Nanobody mutations against a Variovorax polyhydroxyalkanoic acid system family protein

The surface this nanobody covered was mostly helical, with a little strand and loop alongside, and mixed aromatic and aliphatic side chains with charged ones. The target was a polyhydroxyalkanoic acid system family protein from Variovorax. All structures and binding effects here were computed, and none were measured.

Target sequence: MSEIHIERNHTLGIERAREVARGWLTKVESEYGMDCKYSEGWVSDTAKFSRPGADGTLRVTEDNFSLRMTLGFLMESYTRQIEEQITRNLDELLGDADKSG

Starting nanobody: QVQLQESGGGLVQAGGSLRLSCAASGSTSGIQLTDWDRQAPGKQRELVATIQRNGKLIYADSVKGRFTISRDNAKNTVYLQMNSLKPEDTAVYYCNALVMLARYNLRFYWGQGTQVTVSS

Structure prediction before any mutation:
């Protein structure tokens, strides 16, 4: 079992951060075939995503994204590549959000 | 881009056998693993069997000894031989492939599924 933990600070505020997170979940669904659920909360929003062999949580606040993902035996050989790809996708979404003006 | 097409599902009596096929087309050289998942009504999707590029096989405990996954590389096809079928094997069976495109770009592709119904 392998874990991926990615954390990013941002300055978007909660409404824009929600938009970015939902966009990221759409990529996760289309690229990895994961079942995703987004829940808004008082302190933070939580996005949960899963498929056979992998599951995880993205926590979203007004200034932070925190992703934890667990890879089972089926996918753990690809942990480094998956981590790099997720990091790249998240950084792109945050970069696009900063450039939205 | 990879397209997957499942076939071989159907209705079968308990104790019977079926062979599912997953034919892959498109950019298939990057396939790292192919798995069969299944989903019964009202249940979570679960792994059934995996065959990795290096030939390693993984089976769910519920199907060990009854199901066999295999691959024909010349036909770009992965098979699931299902023997000693039980009513609890009734589900839609999906073929999935993890594909490494030409760079650090791993993606899953999946088919539309094939129904397997096992009557008692």

Numbering runs sequentially along each chain, with no antibody scheme. At the start, the binder's CDR1, CDR2 and framework Leu47 covered the target's Phe73, Leu74 and Tyr78, while CDR3 stretched from the target's Glu31 to Gln85. Each variant was built on the best design so far, the incumbent. Mutations always refer to the binder.

1. I'd call D35L+R103E a large predicted win for binding. CDR1 position 35 only grazed the target's Arg51 and Leu74 as either Asp or Leu, and CDR3 position 103 had no steady contact either way. Framework Arg45 gained a hydrogen bond to the target's Gly33 backbone and a salt bridge to the target's Asp35, though it also approached the like-charged Arg51. Leucine may be easier to bury than aspartate, but neither mutation was isolated. Both were carried forward.

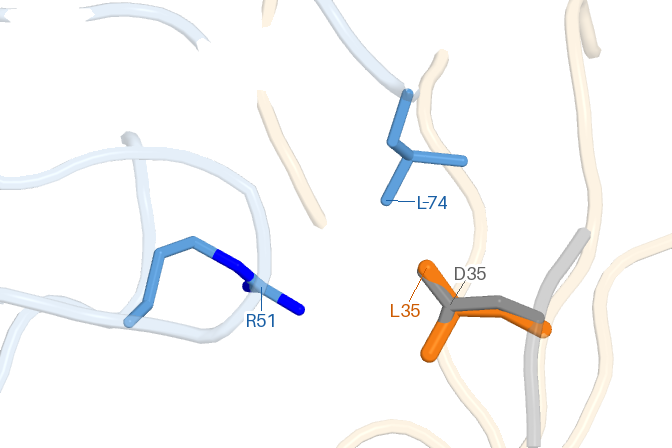
D35L near the target's Arg51 and Leu74, with the old side chain gray, the new one orange and target residues blue. Each close-up shows one of several predicted models, with close polar atoms joined by dashes; the text follows the consensus of the predictions, so the two can differ.

2. With Y104G+F108W, the complex was predicted to form less readily. In CDR3, Tyr104 had packed against the target's Gln81 and Glu84 and made a backbone hydrogen bond to Arg88, whereas glycine merely brushed Gln81. Trp108 kept the phenylalanine's contacts, but the salt bridges from binder Asp37 and Arg45 disappeared. Either mutation could have contributed.

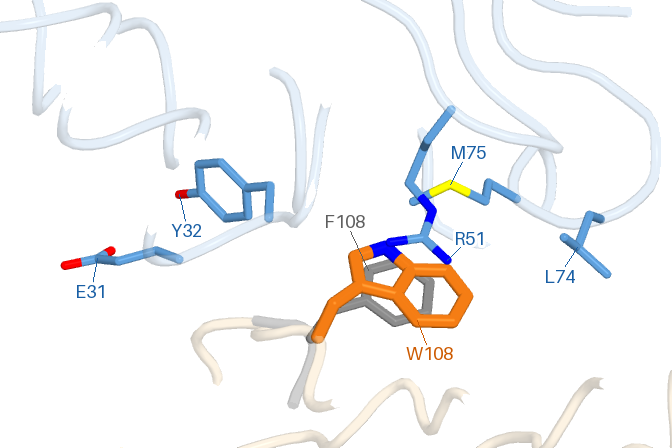
F108W with the target's Glu31, Tyr32, Arg51, Leu74 and Met75.

3. The L98P+F108R variant, set against the incumbent, was a far weaker predicted binder and could not be placed reliably. CDR3 Leu98 had rested on the target's Tyr78, and Phe108 on Tyr32, Arg51 and Met75. Proline may have distorted the loop, and arginine would bring positive charge toward the target's Arg51.

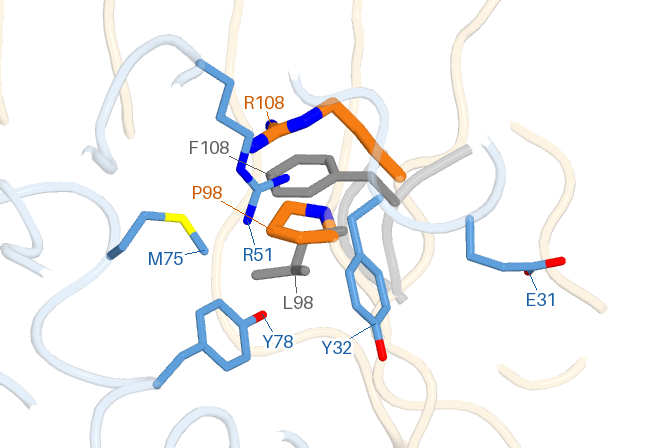
L98P+F108R with the target's Tyr32, Arg51, Met75 and Tyr78.

4. With Y104R+F108Q in place, predicted engagement was far worse, and no dependable binding mode emerged. Both aromatic rings, which had packed on the target, gave way to flexible polar side chains. Their separate costs could not be read from this pair.

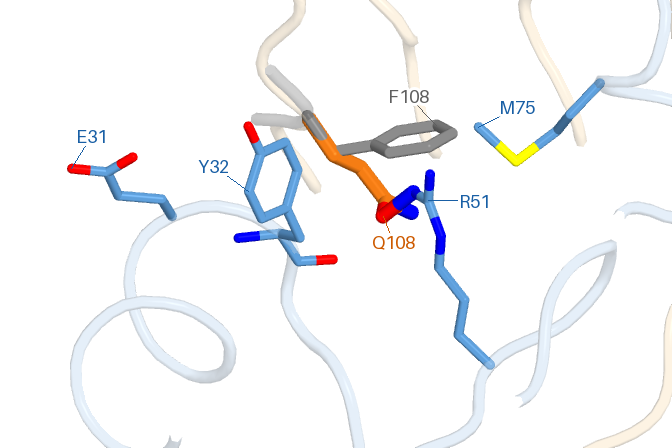
F108Q with the target's Glu31, Tyr32, Arg51 and Met75.

5. One would expect F108W alone to bind much more weakly than the incumbent. Tryptophan still lay against the target's Tyr32, Arg51 and Met75, but lost the main-chain hydrogen bond to Glu31. Binder Asp37 lost its salt bridge and Arg45 and Tyr104 lost packing, although Asn105 gained a hydrogen bond to the target's Arg88. The larger ring probably crowded its neighbours. Why it fared less badly alongside Y104G was unclear.

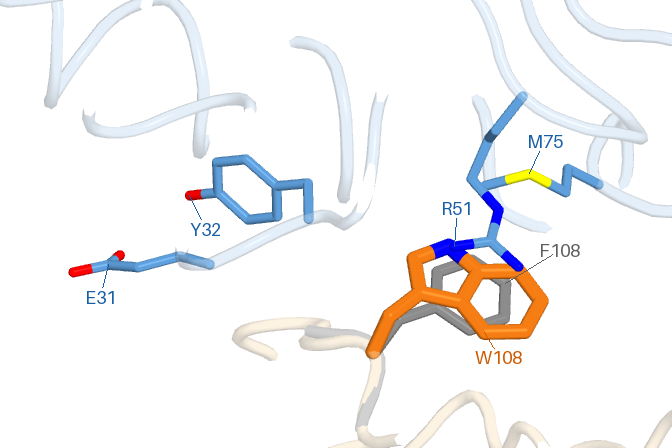
F108W beside the target's Glu31, Tyr32, Arg51 and Met75.

6. I'd call N105L about neutral for predicted binding. Both side chains at this CDR3 position only skimmed the target's Gln85, so leucine apparently found little to bury against. Binder Arg107 lost its hydrogen bond to the target's Ser30 backbone at no evident cost. The incumbent stayed.

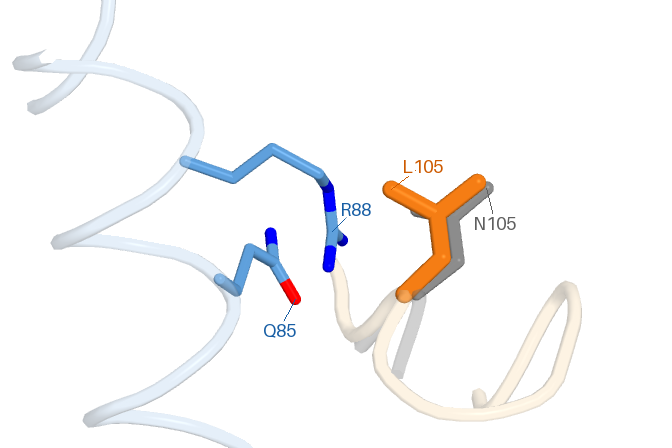
N105L near the target's Gln85 and Arg88.

7. With F108Q alone, the complex was predicted to form far less readily, and its geometry became uncertain. Removing this ring was therefore enough to do heavy damage. A polar amide presumably could not replace a flat, nonpolar face against the target's Tyr32, Arg51 and Met75.

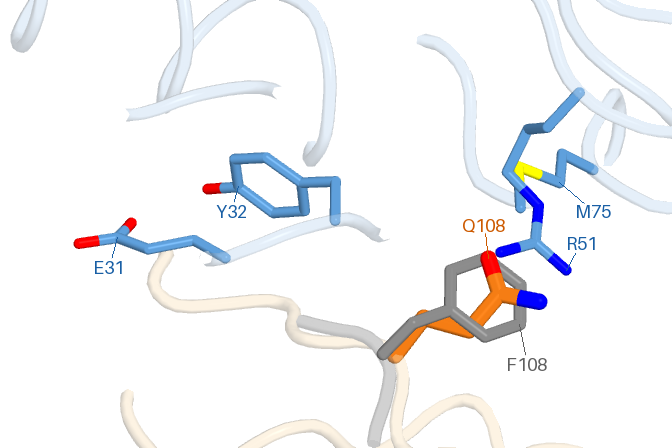
F108Q beside the target's Glu31, Tyr32, Arg51 and Met75.

8. The L33G variant was a stronger predicted binder than the incumbent. CDR1 Leu33 had packed on the target's Tyr78, while glycine only just reached Leu74. Binder Gln32 now hydrogen-bonded to Tyr78, and binder Asp37 and Gln52 packed on the target's Pro52 and Leu74 respectively, though binder Thr50 left Leu74. Removing bulk seems to have let the neighbours settle in. L33G joined the incumbent.

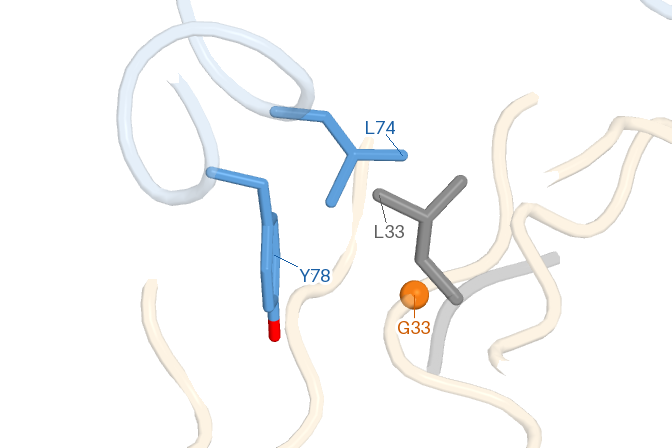
L33G with the target's Leu74 and Tyr78.

9. With F108Y in place, the target was engaged about as well as by the incumbent, according to the prediction. Tyrosine preserved the backbone hydrogen bond to the target's Glu31 and the packing on Tyr32, Arg51 and Met75. The site appeared to suit a six-membered aromatic ring, with or without a hydroxyl. Phe108 was retained.

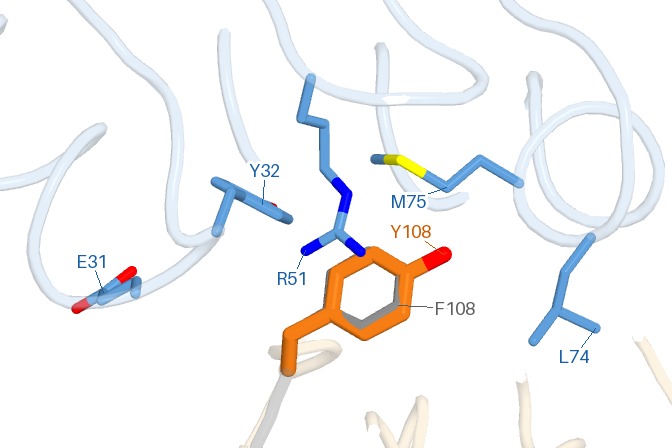
F108Y with the target's Glu31, Tyr32, Arg51, Leu74 and Met75.

10. One would expect L106Q+F108S to bind far more weakly, and no credible pose was found. CDR3 Leu106 had packed on the target's Tyr78 and made backbone hydrogen bonds to Tyr32 and Gln85. Losing the Phe108 ring may have been sufficient, as with F108Q, so this said little about Gln106.

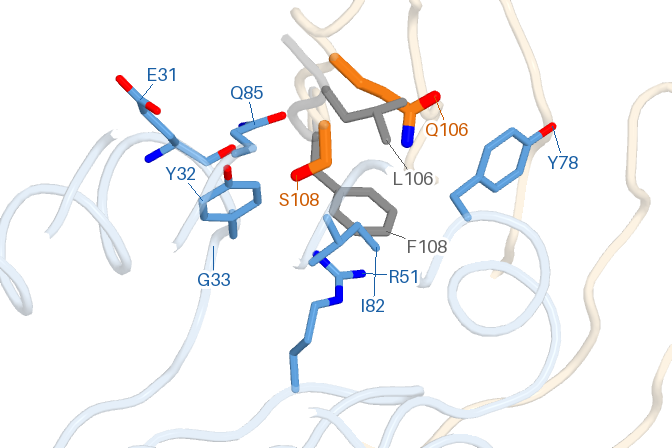
L106Q+F108S laid onto the earlier design's pose, with the target's Tyr32, Arg51, Tyr78 and Gln85.

11. I'd call G33L+Y104I a predicted loss for binding. The restored leucine packed on the target's Leu74, but the packing gained by binder Asp37 and Gln52 vanished, as did binder Asn96's hydrogen bond to Arg51. Ile104 touched only the target's Arg88, where tyrosine had also covered Gln81 and Glu84. Undoing L33G plausibly explained at least part of the decline.

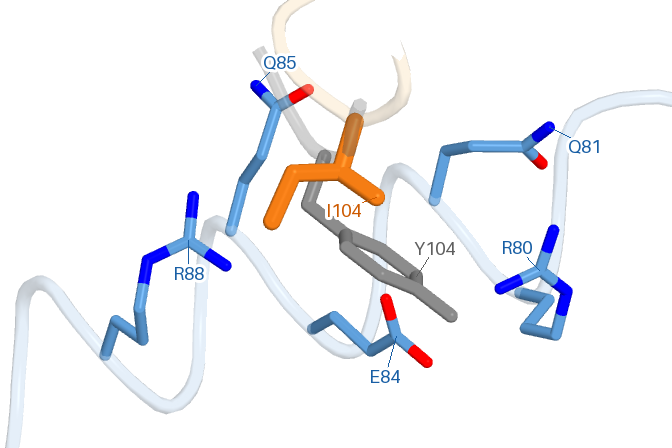
Y104I with the target's Gln81, Glu84 and Arg88.

12. With I58T+R107W, the complex was predicted to form much less readily. CDR2 Thr58 still met the target's Phe73, though threonine offers less nonpolar surface. CDR3 Trp107 still packed on Glu31 but lost arginine's hydrogen bond to the Ser30 backbone, along with a charge suited to that acidic neighbour. Binder Arg45 also lost its hydrogen bond and salt bridge. The blame could not be divided.

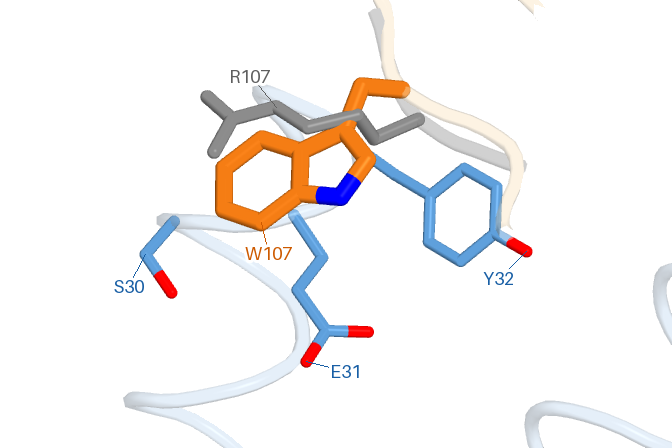
R107W with the target's Ser30, Glu31 and Tyr32.

13. Set against the incumbent, I58L was a weaker predicted binder. Leucine packed on the target's Phe73 as isoleucine had, so the local contact did not explain the result. Binder Arg45 again let go of the target's Gly33 and Asp35, hinting that altered branching subtly changed how the nanobody sat.

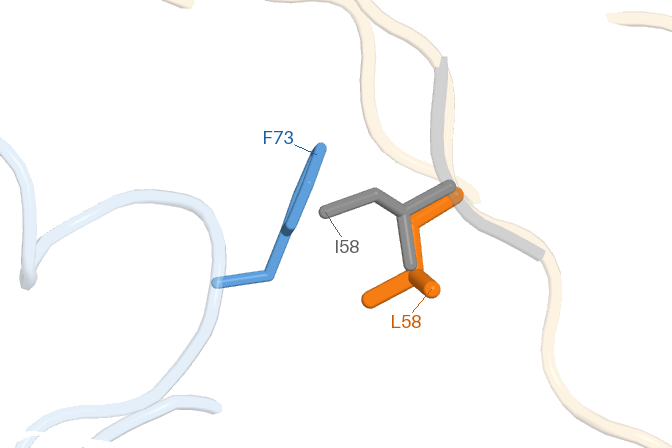
I58L beside the target's Phe73.

14. With G33R+Y104F in place, predicted engagement was far worse, with no trustworthy placement. Phenylalanine retained the ring that had lain along the target's Gln81, Glu84 and Arg88. Arginine put bulk and charge near the target's Leu74, where glycine had outperformed leucine. That made G33R the likelier cause, though it was not tested alone.

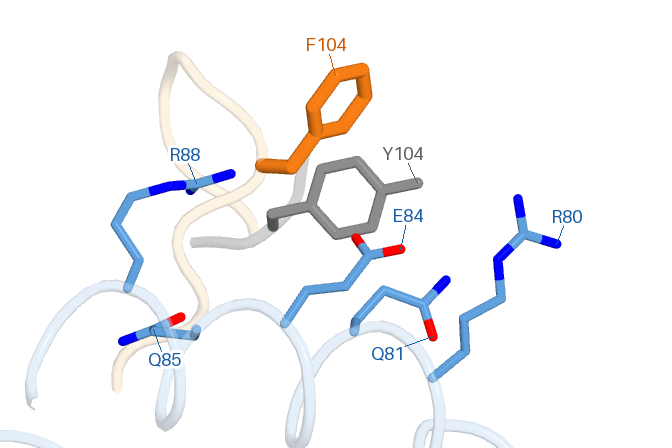
Y104F with the target's Gln81, Glu84 and Arg88.

15. One would expect L106T to bind more weakly than the incumbent. Threonine kept the backbone hydrogen bonds to the target's Tyr32 and Gln85 but gave up leucine's packing on Tyr78. The pose shifted: binder Gln32 moved from Tyr78 to Gln81, and framework Leu47 gained the target's Pro52 and Leu74. Those new contacts apparently did not compensate.

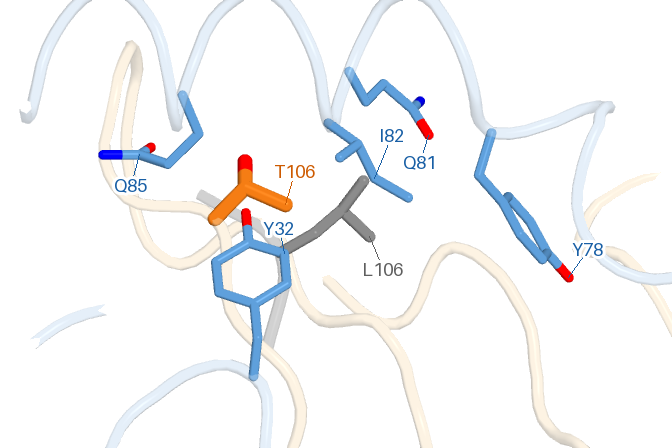
L106T with the target's Tyr32, Tyr78, Gln81, Ile82 and Gln85.

16. I'd call N96Y+L98W a heavy predicted loss, with the binding mode left unresolved. In CDR3, Asn96 had hydrogen-bonded to the target's Arg51, and Leu98 had nestled against Leu74 and Tyr78. Large aromatics may have overfilled this space, but neither was tried separately.

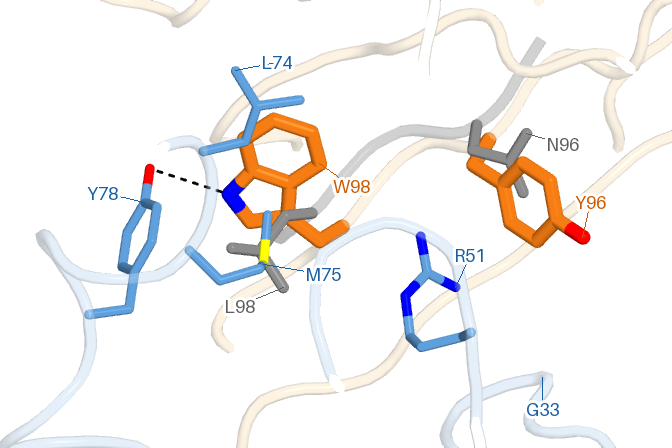
N96Y+L98W with the target's Arg51, Leu74, Met75 and Tyr78.

17. With L98N, the complex was predicted to form far less readily, again without a reliable pose. Asparagine is close to leucine in size but polar, which suggested that the target's Leu74 and Tyr78 needed a nonpolar partner here.

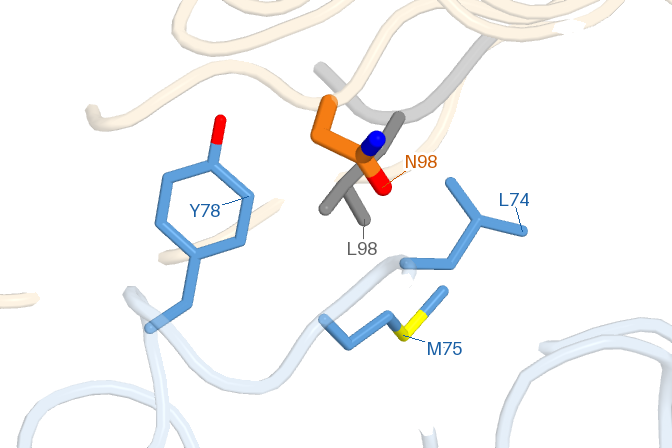
L98N with the target's Leu74, Met75 and Tyr78.

18. The L57A+L106S variant was a stronger predicted binder than the incumbent. CDR2 position 57 made no steady contact before or after. Ser106 kept the backbone hydrogen bonds to the target's Tyr32 and Gln85 but left Tyr78. The pose shifted, bringing binder Leu35 onto Tyr78, Gln32 onto Gln81 and Leu47 onto the target's Pro52, while binder Asp37 lost its salt bridge. Threonine had also given up Tyr78 and fared worse, so shrinking position 106 was no explanation by itself, and L57A may have contributed. Both mutations were kept.

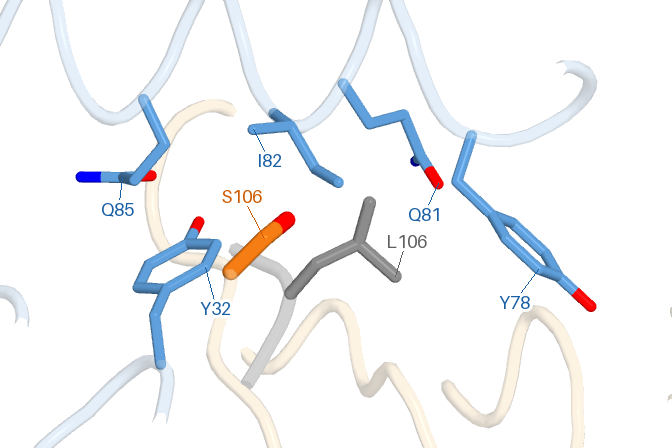
L106S with the target's Tyr32, Tyr78, Gln81, Ile82 and Gln85.

The best design overall carried L33G+D35L+L57A+R103E+L106S. It had a confidently modelled interface and far better predicted binding than the start.

Final nanobody: QVQLQESGGGLVQAGGSLRLSCAASGSTSGIQGTLWDRQAPGKQRELVATIQRNGKAIYADSVKGRFTISRDNAKNTVYLQMNSLKPEDTAVYYCNALVMLAEYNSRFYWGQGTQVTVSS

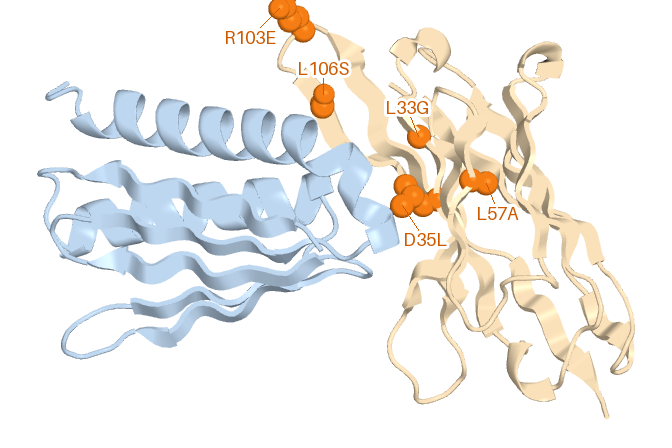
The final complex, with the target pale blue, the binder pale orange and side chains that differ from the start as orange spheres.

For this target, the predictions favored nonpolar cover over its Phe73, Leu74 and Tyr78, finally supplied by binder Leu35, Leu47, Ile58 and Leu98. They also favored Phe or Tyr at binder position 108, beside the target's Tyr32 and Arg51. Positions 98 and 108 had the strongest evidence from single mutations. Glycine was preferred to leucine at binder position 33, and isoleucine to leucine at 58.

Around that core, the best design kept binder Asn96 bonded to the target's Arg51, Tyr104 against Arg88, Arg107 by Ser30 and Glu31, and CDR3 backbone hydrogen bonds to Glu31, Tyr32 and Gln85. These side chains were changed only in pairs, so their individual worth remained uncertain, as did that of Leu35, Ala57, Glu103 and Ser106. The predictions argued against tryptophan or non-aromatic polar residues at binder position 108, a polar residue at 98, bulk at 33 and threonine at 106.